The target is the ribonuclease P protein component.

Target sequence: MKNFDKFSTNEEFSSVYKVGKKWHCEGVIIFYLNSYEKKIAVVASKKVGKAVVRNRSKRILRALFAKFERYLQDGKYIFVAKNEITELSFSRLEKNLKWGLKKLECFK

Starting minibinder sequence: MSEEQKEIMSKMSNIYSNMLVLMDMLSGDGDDGDESDDDKQMKRILKFLMTEFMKLMKELIALQ

Co-folded model of the target and the binder:
């Protein structure tokens, strides 16, 4: 269970937003769609700030996904950074993501 | 209400909820002169979801 790929098309994104489940955490929203494919995307809300801040937030979420990915069910994941993310420690955001992924039943 | 009607309404509710998330993500006081690729994508997806919502609404009305 390794090597989730990037989303390739707008249709892949559209399908997750159309039929996927979501969970709101402090600092992040998790979208999940059950699938035999293994896909990951990170996105930042305009409310997070300027491009530098948004890109840093996306890098943080990618690092956190890498910590969880081997324990996750197959499927398509979208992590959305919310404005609160800039006020959260890495440890706090990690706990939030872990809880949300558990509530969405994404762990094996 | 029939099972088919309930299914359509459930899909519409989910799409509407996700449309609200996308609209909120786009509502920030960001730099209007430098739209990111994420922003462009969110707008395309929002338009797609609006179209899908309207299709489902037509299906629901047709079952009345």
């Amino acid at each position: 269970m390794k090597n989730f790929d990037k989303f390739s098309t707008n249709e892949e994104f559209s399908s997750v937003y159309k039929v996927g489940k979501k969970w709101h955490c402090e600092g992040v929203i998790i979208f999940y769609l059950n699938s035999y494919e293994k896909k990951i995307a990170v996105v930042a809300s305009k409310k997070v700030g300027k491009a530098v801040v948004r890109n840093r937030s996306k890098r943080i979420l990618r690092a956190l996904f890498a910590k969880f990915e081997r324990y996750l069910q197959d499927g398509k994941y979208i992590f959305v950074a919310k404005n609160e993310i800039t006020e959260l420690s890495f440890s706090r955001l990690e706990k939030n993501l872990k809880w949300g992924l558990k509530k969405l039943e994404c762990f094996k | 209400m029939s099972e088919e009607q309930k299914e359509i309404m459930s899909k519409m509710s989910n799409i509407y909820s996700n449309m609200l998330v996308l609209m909120d993500m786009l509502s920030g006081d960001g730099d209007d002169g430098d739209e990111s690729d994420d922003d462009k994508q969110m707008k395309r997806i929002l338009k797609f979801l609006m179209t899908e919502f309207m299709k489902l609404m037509k299906e629901l009305i047709a079952l009345q």

All structures and effects on binding were evaluated by computation, not measured.

The first mutant carries I15T and M25L in the binder's first helix. I15 rests against target K18, while M25 touches target S45 and V80 and forms backbone hydrogen bonds with S45 and K46. How would these substitutions change predicted engagement with the target?

Result: Engagement is essentially unchanged, and the starting design stays. T15 loses its hold on target K18, while L25 keeps the S45 bond and V80 contact. Neither original side chain seems indispensable.

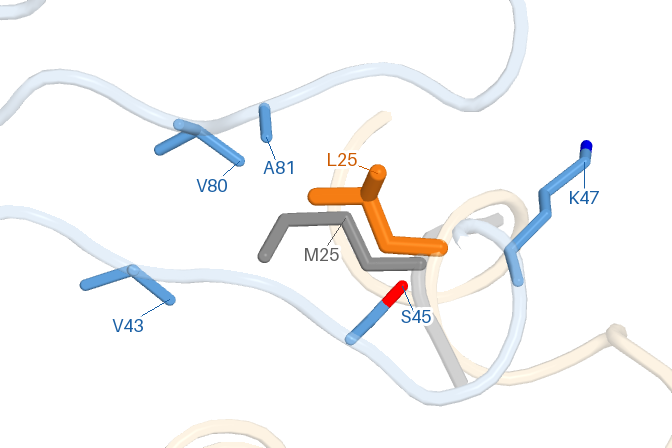
M25L near target S45 and V80, with the old side chain gray, the new one orange and target residues blue. Here and below, any dashes link polar atoms that lie close in one sampled model; the text follows the consensus of the predictions, so the two can differ.

Next come L26M, G28L and F48Y. Binder L26 and loop residue G28 only graze target K46, with G28 also near K47. F48, in the second helix, lies against target S14 and K18. Is this a predicted upgrade?

Result: No, it is a sideways move and is not kept. M26 and L28 make no lasting contact. Y48 touches the same residues as phenylalanine, suggesting room for its hydroxyl but little use for it.

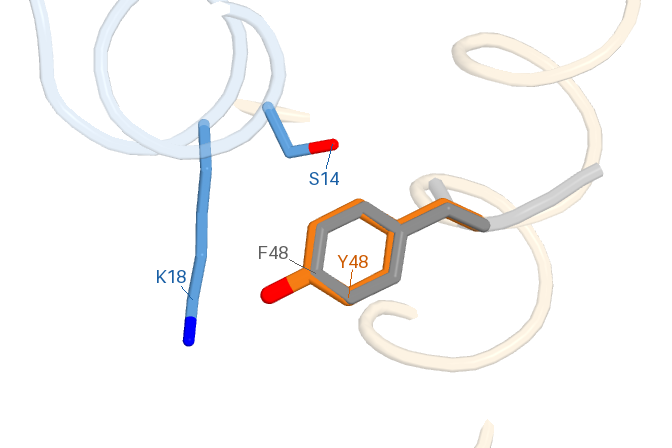
F48Y beside target S14 and K18.

N18A and M25W both alter the first helix. Binder N18 hydrogen-bonds to target K22 and the Y17 backbone and touches F31, while M25 bonds to target S45 and K46. Would swapping in this mutant improve predicted binding?

Result: No, it is a large setback and is dropped. A18 cannot make side-chain hydrogen bonds. W25 spreads over target V43, A44, S45 and V80 but loses its backbone bonds, so the added bulk probably does not repay the lost polar contacts.

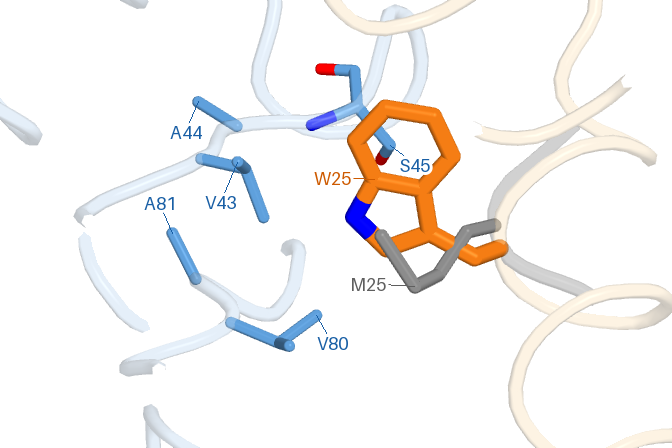
M25W with target V43, A44, S45 and V80.

G30E changes a binder loop residue that brushes target K46, and K47G changes a second-helix residue with no stable target contact. Is this mutant expected to bind worse than the best design so far?

Result: Yes, it binds worse in the prediction and is discarded. E30 reaches target G49, but binder F48 loses contact with target K18, and E52 loses its salt bridge to it. Glycine may loosen the helix that presents both residues.

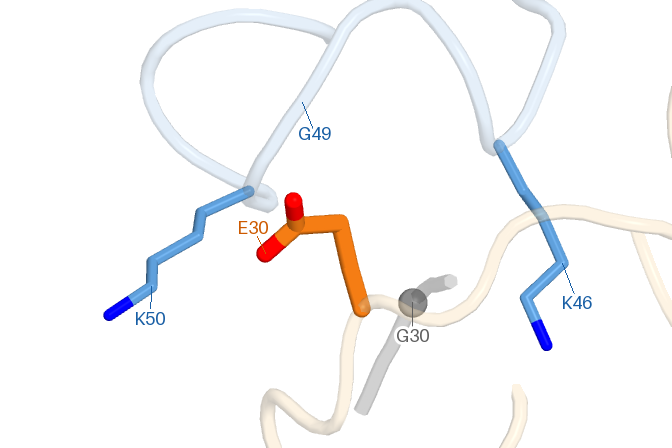
G30E near target K46, G49 and K50.

Now consider Q5M, D39E and I45M. Q5, early in the first helix, makes no regular target contact. In the second helix, D39 touches target K46 and pairs with R54, and I45 sits on target F13 and Y17. Which is predicted to bind more strongly, this mutant or the best design so far?

Result: The mutant appears stronger, and all three substitutions carry forward. M45 adds target S14 to its contacts, E39 moves its salt bridge to target K46, and M5 stays uninvolved. Flexible methionine may fit the target helix better than branched isoleucine, though the gain belongs to the group.

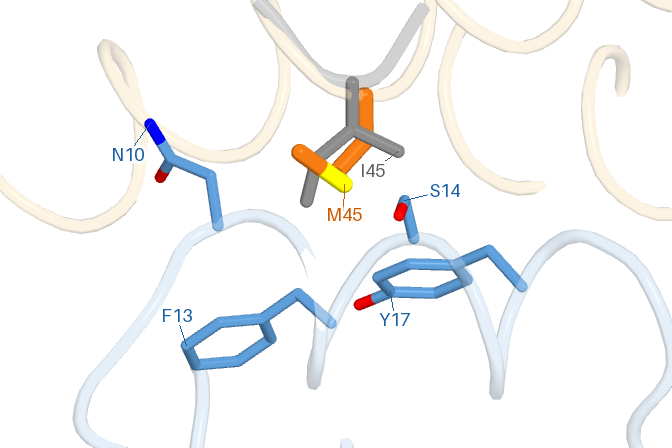
I45M against target N10, F13, S14 and Y17.

M25A shortens the binder residue lying on target S45 and V80, and Q41H replaces a second-helix glutamine that touches target F13. Is the pair good or bad for predicted binding?

Result: Good, and this becomes the best design so far. A25 gives up V80 but makes backbone bonds to target S45 and K46. H41 contacts target F13, Y17 and V43 and hydrogen-bonds to Y17. A polar ring plausibly suits this aromatic patch, while alanine may let the backbones meet easily.

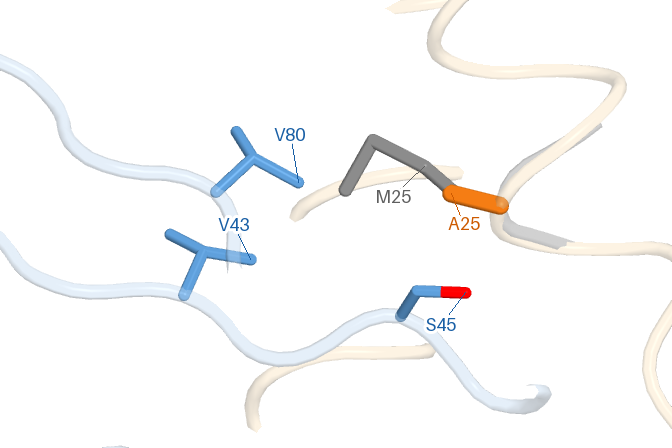
M25A near target V43, S45 and V80.

In G28Y with E52P, the binder's loop glycine starts out skimming target K46 and K47, and second-helix E52 forms a salt bridge with target K18. What happens to modelled engagement?

Result: It weakens sharply, and neither change is kept. Y28 leans on target K46, but P52 cannot form the salt bridge, and binder F48 also slips off target K18. Proline lacks the backbone NH that a helix needs, so it likely distorts this stretch.

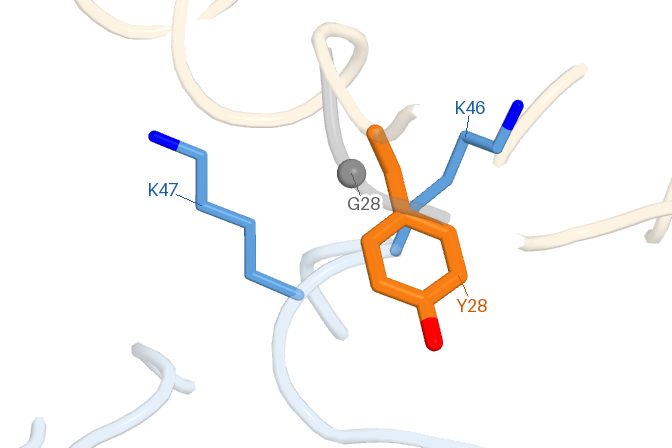
G28Y beside target K46 and K47.

The next mutant combines G30E, E39D and F48M. Binder G30 lies at the edge of target K46, E39 pairs with that lysine, and F48 covers target S14 and K18. Does the prediction make this an upgrade?

Result: No, it is about level and is set aside. E30 finds no partner, D39 returns to target R54, and M48 shifts toward target N10, E11 and S14. Either acid seems workable at 39. G30E passing without a net cost also casts suspicion on K47G in the earlier loss.

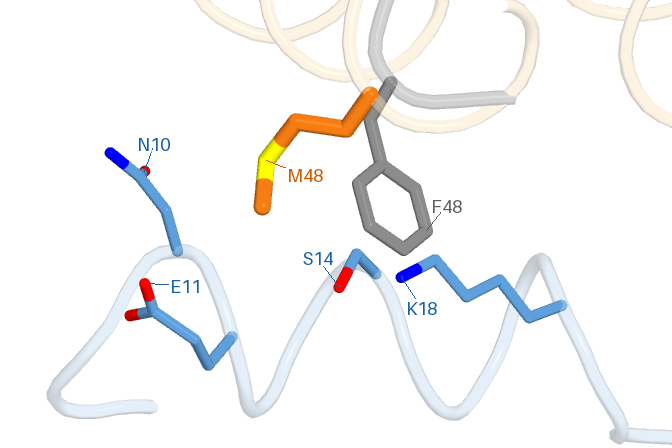
F48M with target N10, E11, S14 and K18.

S17G and N18S shrink neighbors in the first helix. Both original residues hydrogen-bond to target K22, and N18 also bonds to the target Y17 backbone and touches F31. Would adopting them improve predicted binding?

Result: Yes, it is an improvement, and both carry forward. G17 hardly reaches K22, while S18 keeps the Y17 backbone bond and settles against that residue. Binder N14 now bonds to target K22 through both backbone and side chain. The smaller residues may make room for this arrangement.

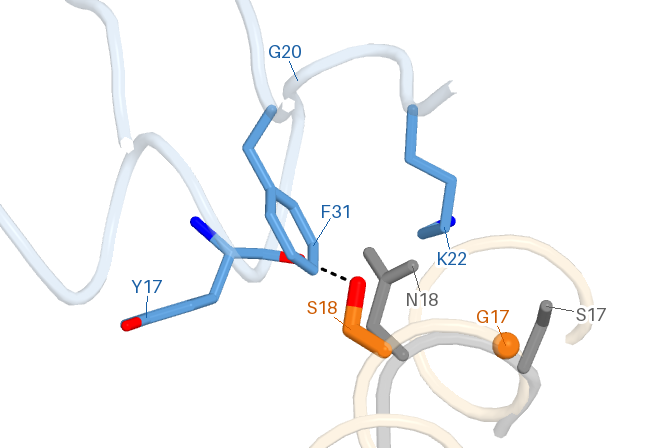
N18S and S17G near target Y17, G20, K22 and F31.

G17E, S18F and D32Q come next. Binder G17 is just within reach of target K22, and S18 bonds to the target Y17 backbone. Loop residue D32 pairs with target R54 and bonds to the A51 backbone. Is binding predicted to be worse?

Result: Yes, much worse, so the mutant is dropped. E17 gains a salt bridge to target K22, F18 touches target Y17 and F31, and binder D31 takes over the contacts Q32 loses. However, the bond at 18 disappears, as do binder N14's bonds to target G20 and K22. Larger side chains probably disrupt this close approach.

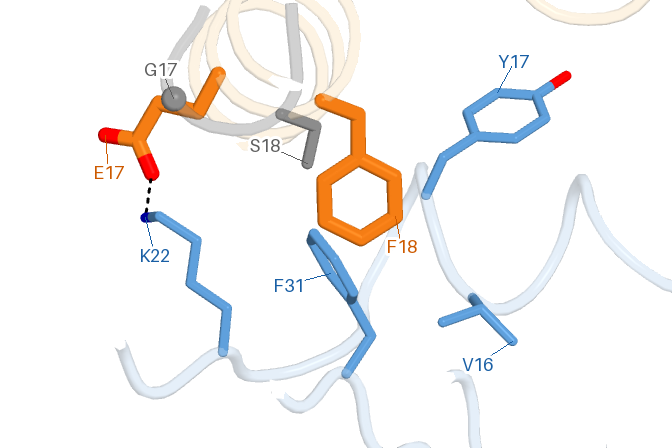
S18F and G17E with target Y17, K22 and F31.

I15R, S36R and L49R introduce three arginines. Binder I15 touches target K18, loop residue S36 grazes target R54, and second-helix L49 nestles against target Y17 and K18. How does the mutant rank against the best design so far in predicted binding?

Result: The existing design is far stronger and stays. The mutant cannot be placed reliably on the target, so its contacts are unknown. Repulsion from this positively charged surface and loss of the leucine's fit are plausible causes.

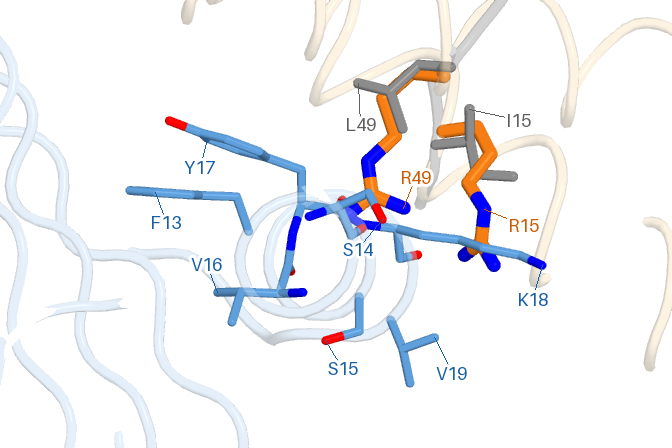
L49R and I15R near target Y17 and K18, with the mutant laid onto the earlier design's pose.

S36D and L49E put acids at two of those binder positions, replacing the serine near target R54 and the leucine against target Y17 and K18. Good or bad for computed binding?

Result: Very bad, and the pair is discarded. Again no dependable binding arrangement emerges. Since mutants with either charge at 49 fare poorly, the site probably needs nonpolar packing, even beside a lysine.

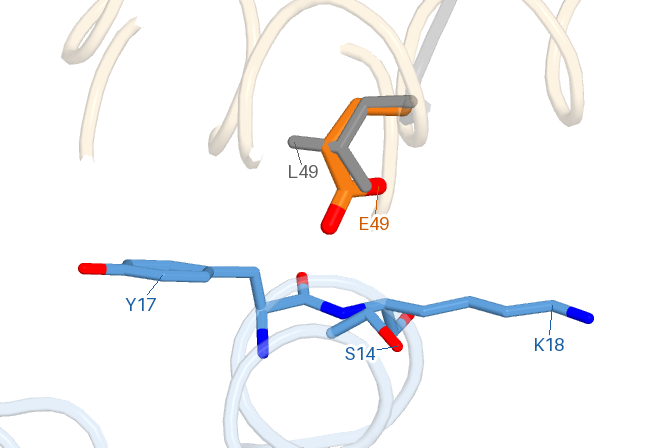
L49E near target S14, Y17 and K18, with the mutant laid onto the earlier design's pose.

A25S and D29R follow. Binder A25 makes backbone bonds to target S45 and K46, and loop residue D29 is only marginally in contact with K46. How does predicted engagement respond?

Result: It stays about the same, and neither substitution is adopted. S25 preserves both bonds, and R29 remains peripheral. Serine is apparently close enough to alanine in size to leave the backbone pairing intact.

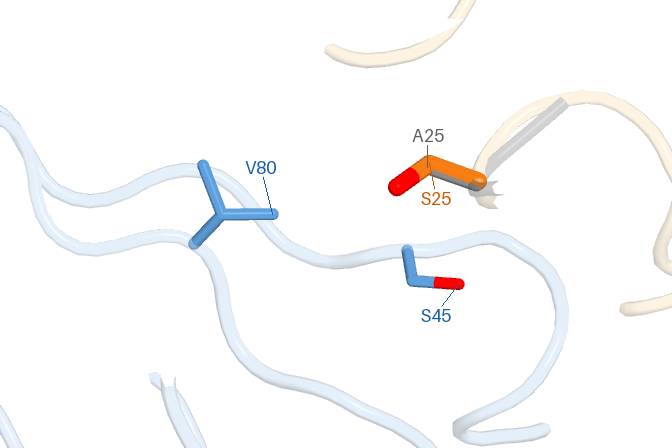
A25S beside target S45 and V80.

L22Y replaces a first-helix leucine resting on target Y17, and G30L replaces the loop glycine that brushes target K46, G49, K50 and R54. Is this an upgrade in modelled binding?

Result: No, it is a steep downgrade and is not kept. Y22 hydrogen-bonds to target Y17 and reaches V80, while L30 touches target G49. Yet binder N14 loses its backbone bond to target K22, and L49 loses target K18. The extra bulk may shift the helices out of place.

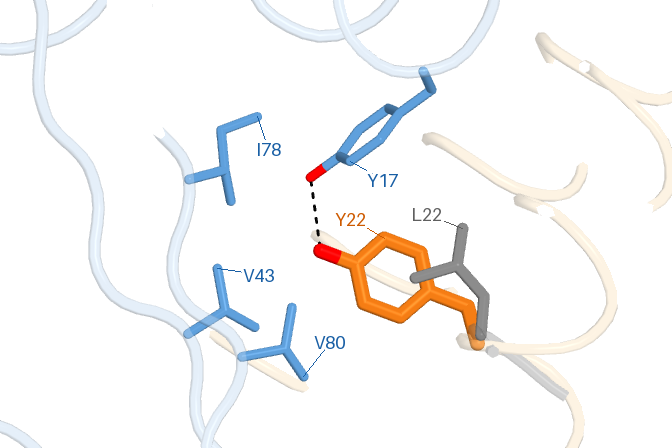
L22Y among target Y17, V43, I78 and V80.

S18N restores the starting asparagine, alongside L49F. Binder S18 bonds to the target Y17 backbone, and L49 contacts target Y17 and K18. Would this swap improve predicted binding?

Result: No, it is a major setback and is dropped. N18 keeps the Y17 bond and regains target K22, but binder N14 loses its bonds to target G20 and K22, suggesting that the asparagines compete. F49 touches the same residues as leucine, so its contacts do not reveal any cost of its own.

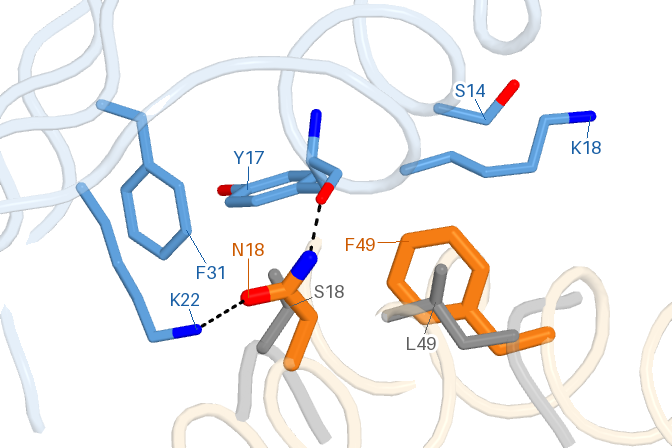
S18N and L49F with target Y17, K18, K22 and F31.

Another mutant combines L26N, F48W and L49F. Binder L26 skims target K46, F48 lies on target S14 and K18, and L49 on Y17 and K18. Is it a worse binder by prediction?

Result: Yes, far worse, and it is discarded. N26 gains a backbone bond to target K46, but W48 moves toward target N10 and E11, and both new rings miss K18. Binder N14 again loses its G20 and K22 bonds, this time with S18 in place, so larger rings here may disturb the neighboring helix.

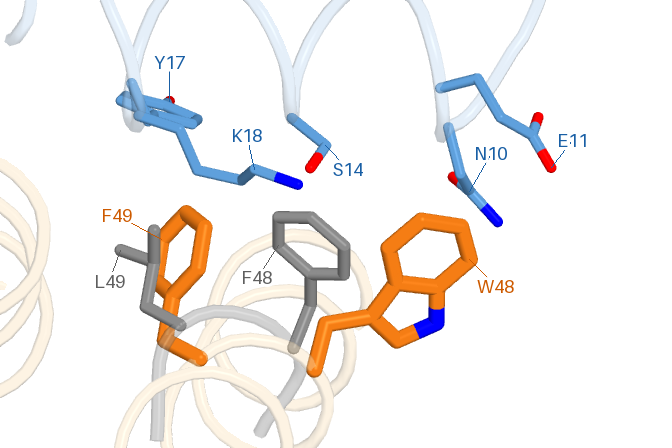
F48W and L49F with target N10, E11, S14, Y17 and K18.

L22Q and A25N place amides in the first helix, where L22 contacts target Y17 and A25 makes backbone bonds to target S45 and K46. Which is expected to bind more strongly, the mutant or the best design so far?

Result: The best design so far is stronger and stays. Q22 nearly loses Y17, N25 bonds to S45 through its side chain instead of its backbone, and binder N14 lets go of target K22. Glutamine is probably a poor substitute for leucine against the tyrosine ring.

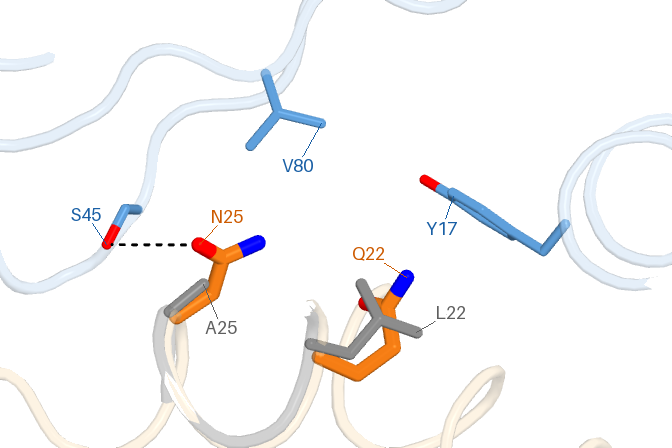
A25N and L22Q near target Y17, S45 and V80.

Now take A25K, L26F and L49I. Binder A25 bonds to target S45 and K46, L26 grazes K46, and L49 sits against target Y17 and K18. Is this set good or bad for predicted binding?

Result: Bad by a wide margin, and none is kept. K25 loses the backbone bonds, perhaps repelled by nearby target lysines, and F26 makes no lasting contact. I49 retains its partners, but binder F48 loses target K18 and E52 loses its salt bridge. Isoleucine's branching may change how the helix sits.

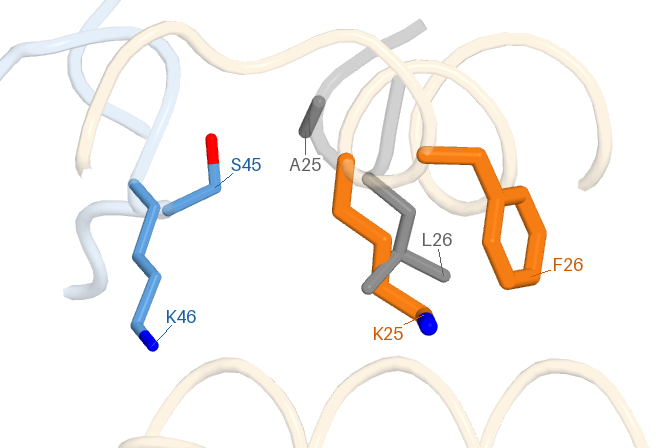
A25K and L26F beside target S45 and K46.

M45I and F48M both lie in the second helix. Binder M45 spans target N10, F13, S14 and Y17, and F48 covers S14 and K18. How would they change computed engagement?

Result: They weaken it and are not adopted. I45 loses target S14, and M48 shifts away from K18. Binder H41 also loses target Y17, and E52 its salt bridge. F48M appeared earlier in a mutant with no net cost, which points toward methionine mattering at 45 without proving it.

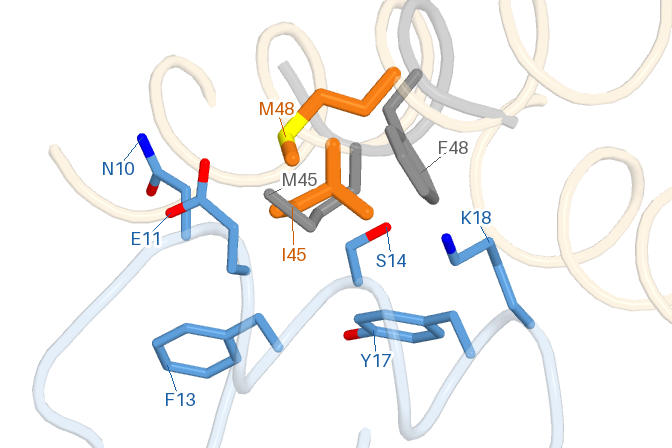
M45I and F48M with target N10, F13, S14, Y17 and K18.

The best design overall carries Q5M, S17G, N18S, M25A, D39E, Q41H and I45M. It is predicted to bind far better than the start, with a confidently modelled interface.

Final sequence: MSEEMKEIMSKMSNIYGSMLVLMDALSGDGDDGDESDDEKHMKRMLKFLMTEFMKLMKELIALQ

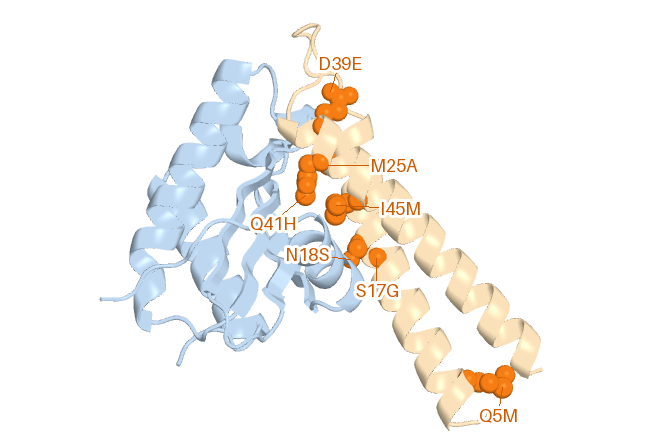
The whole final complex, with the target pale blue, the binder pale orange and side chains that differ from the start as orange spheres.

The predictions favor a closely fitted, largely nonpolar surface against the target helix bearing F13, Y17 and K18. Binder L22, M45, F48 and L49 supply that surface, and H41 adds a ring that also hydrogen-bonds to target Y17. Position 48 appears to tolerate tyrosine or methionine. Every mutant that replaces L49 is predicted to bind far worse, although each carries other substitutions too.

Where the first helix approaches the target, the predictions favor small residues. Binder G17 and S18 accompany a network of hydrogen bonds from N14 to target K18, G20 and K22. Alanine or serine at 25 preserves backbone bonds to target S45 and K46, and leucine or methionine was tolerated there earlier.

Around these sites, the favored design meets the target's positive charges with acids: binder D24 with target K47, D32 with R54, D38 with K58, E39 with K46 and E52 with K18. The predictions argue against charge at binder position 49, tryptophan or lysine at 25, bulk at 17, 18 or 22, and glycine or proline within the second helix. These lessons are inferred from combined substitutions, but they repeatedly suggest that a new contact is worth little if it displaces the hydrogen bonds and packing already in place.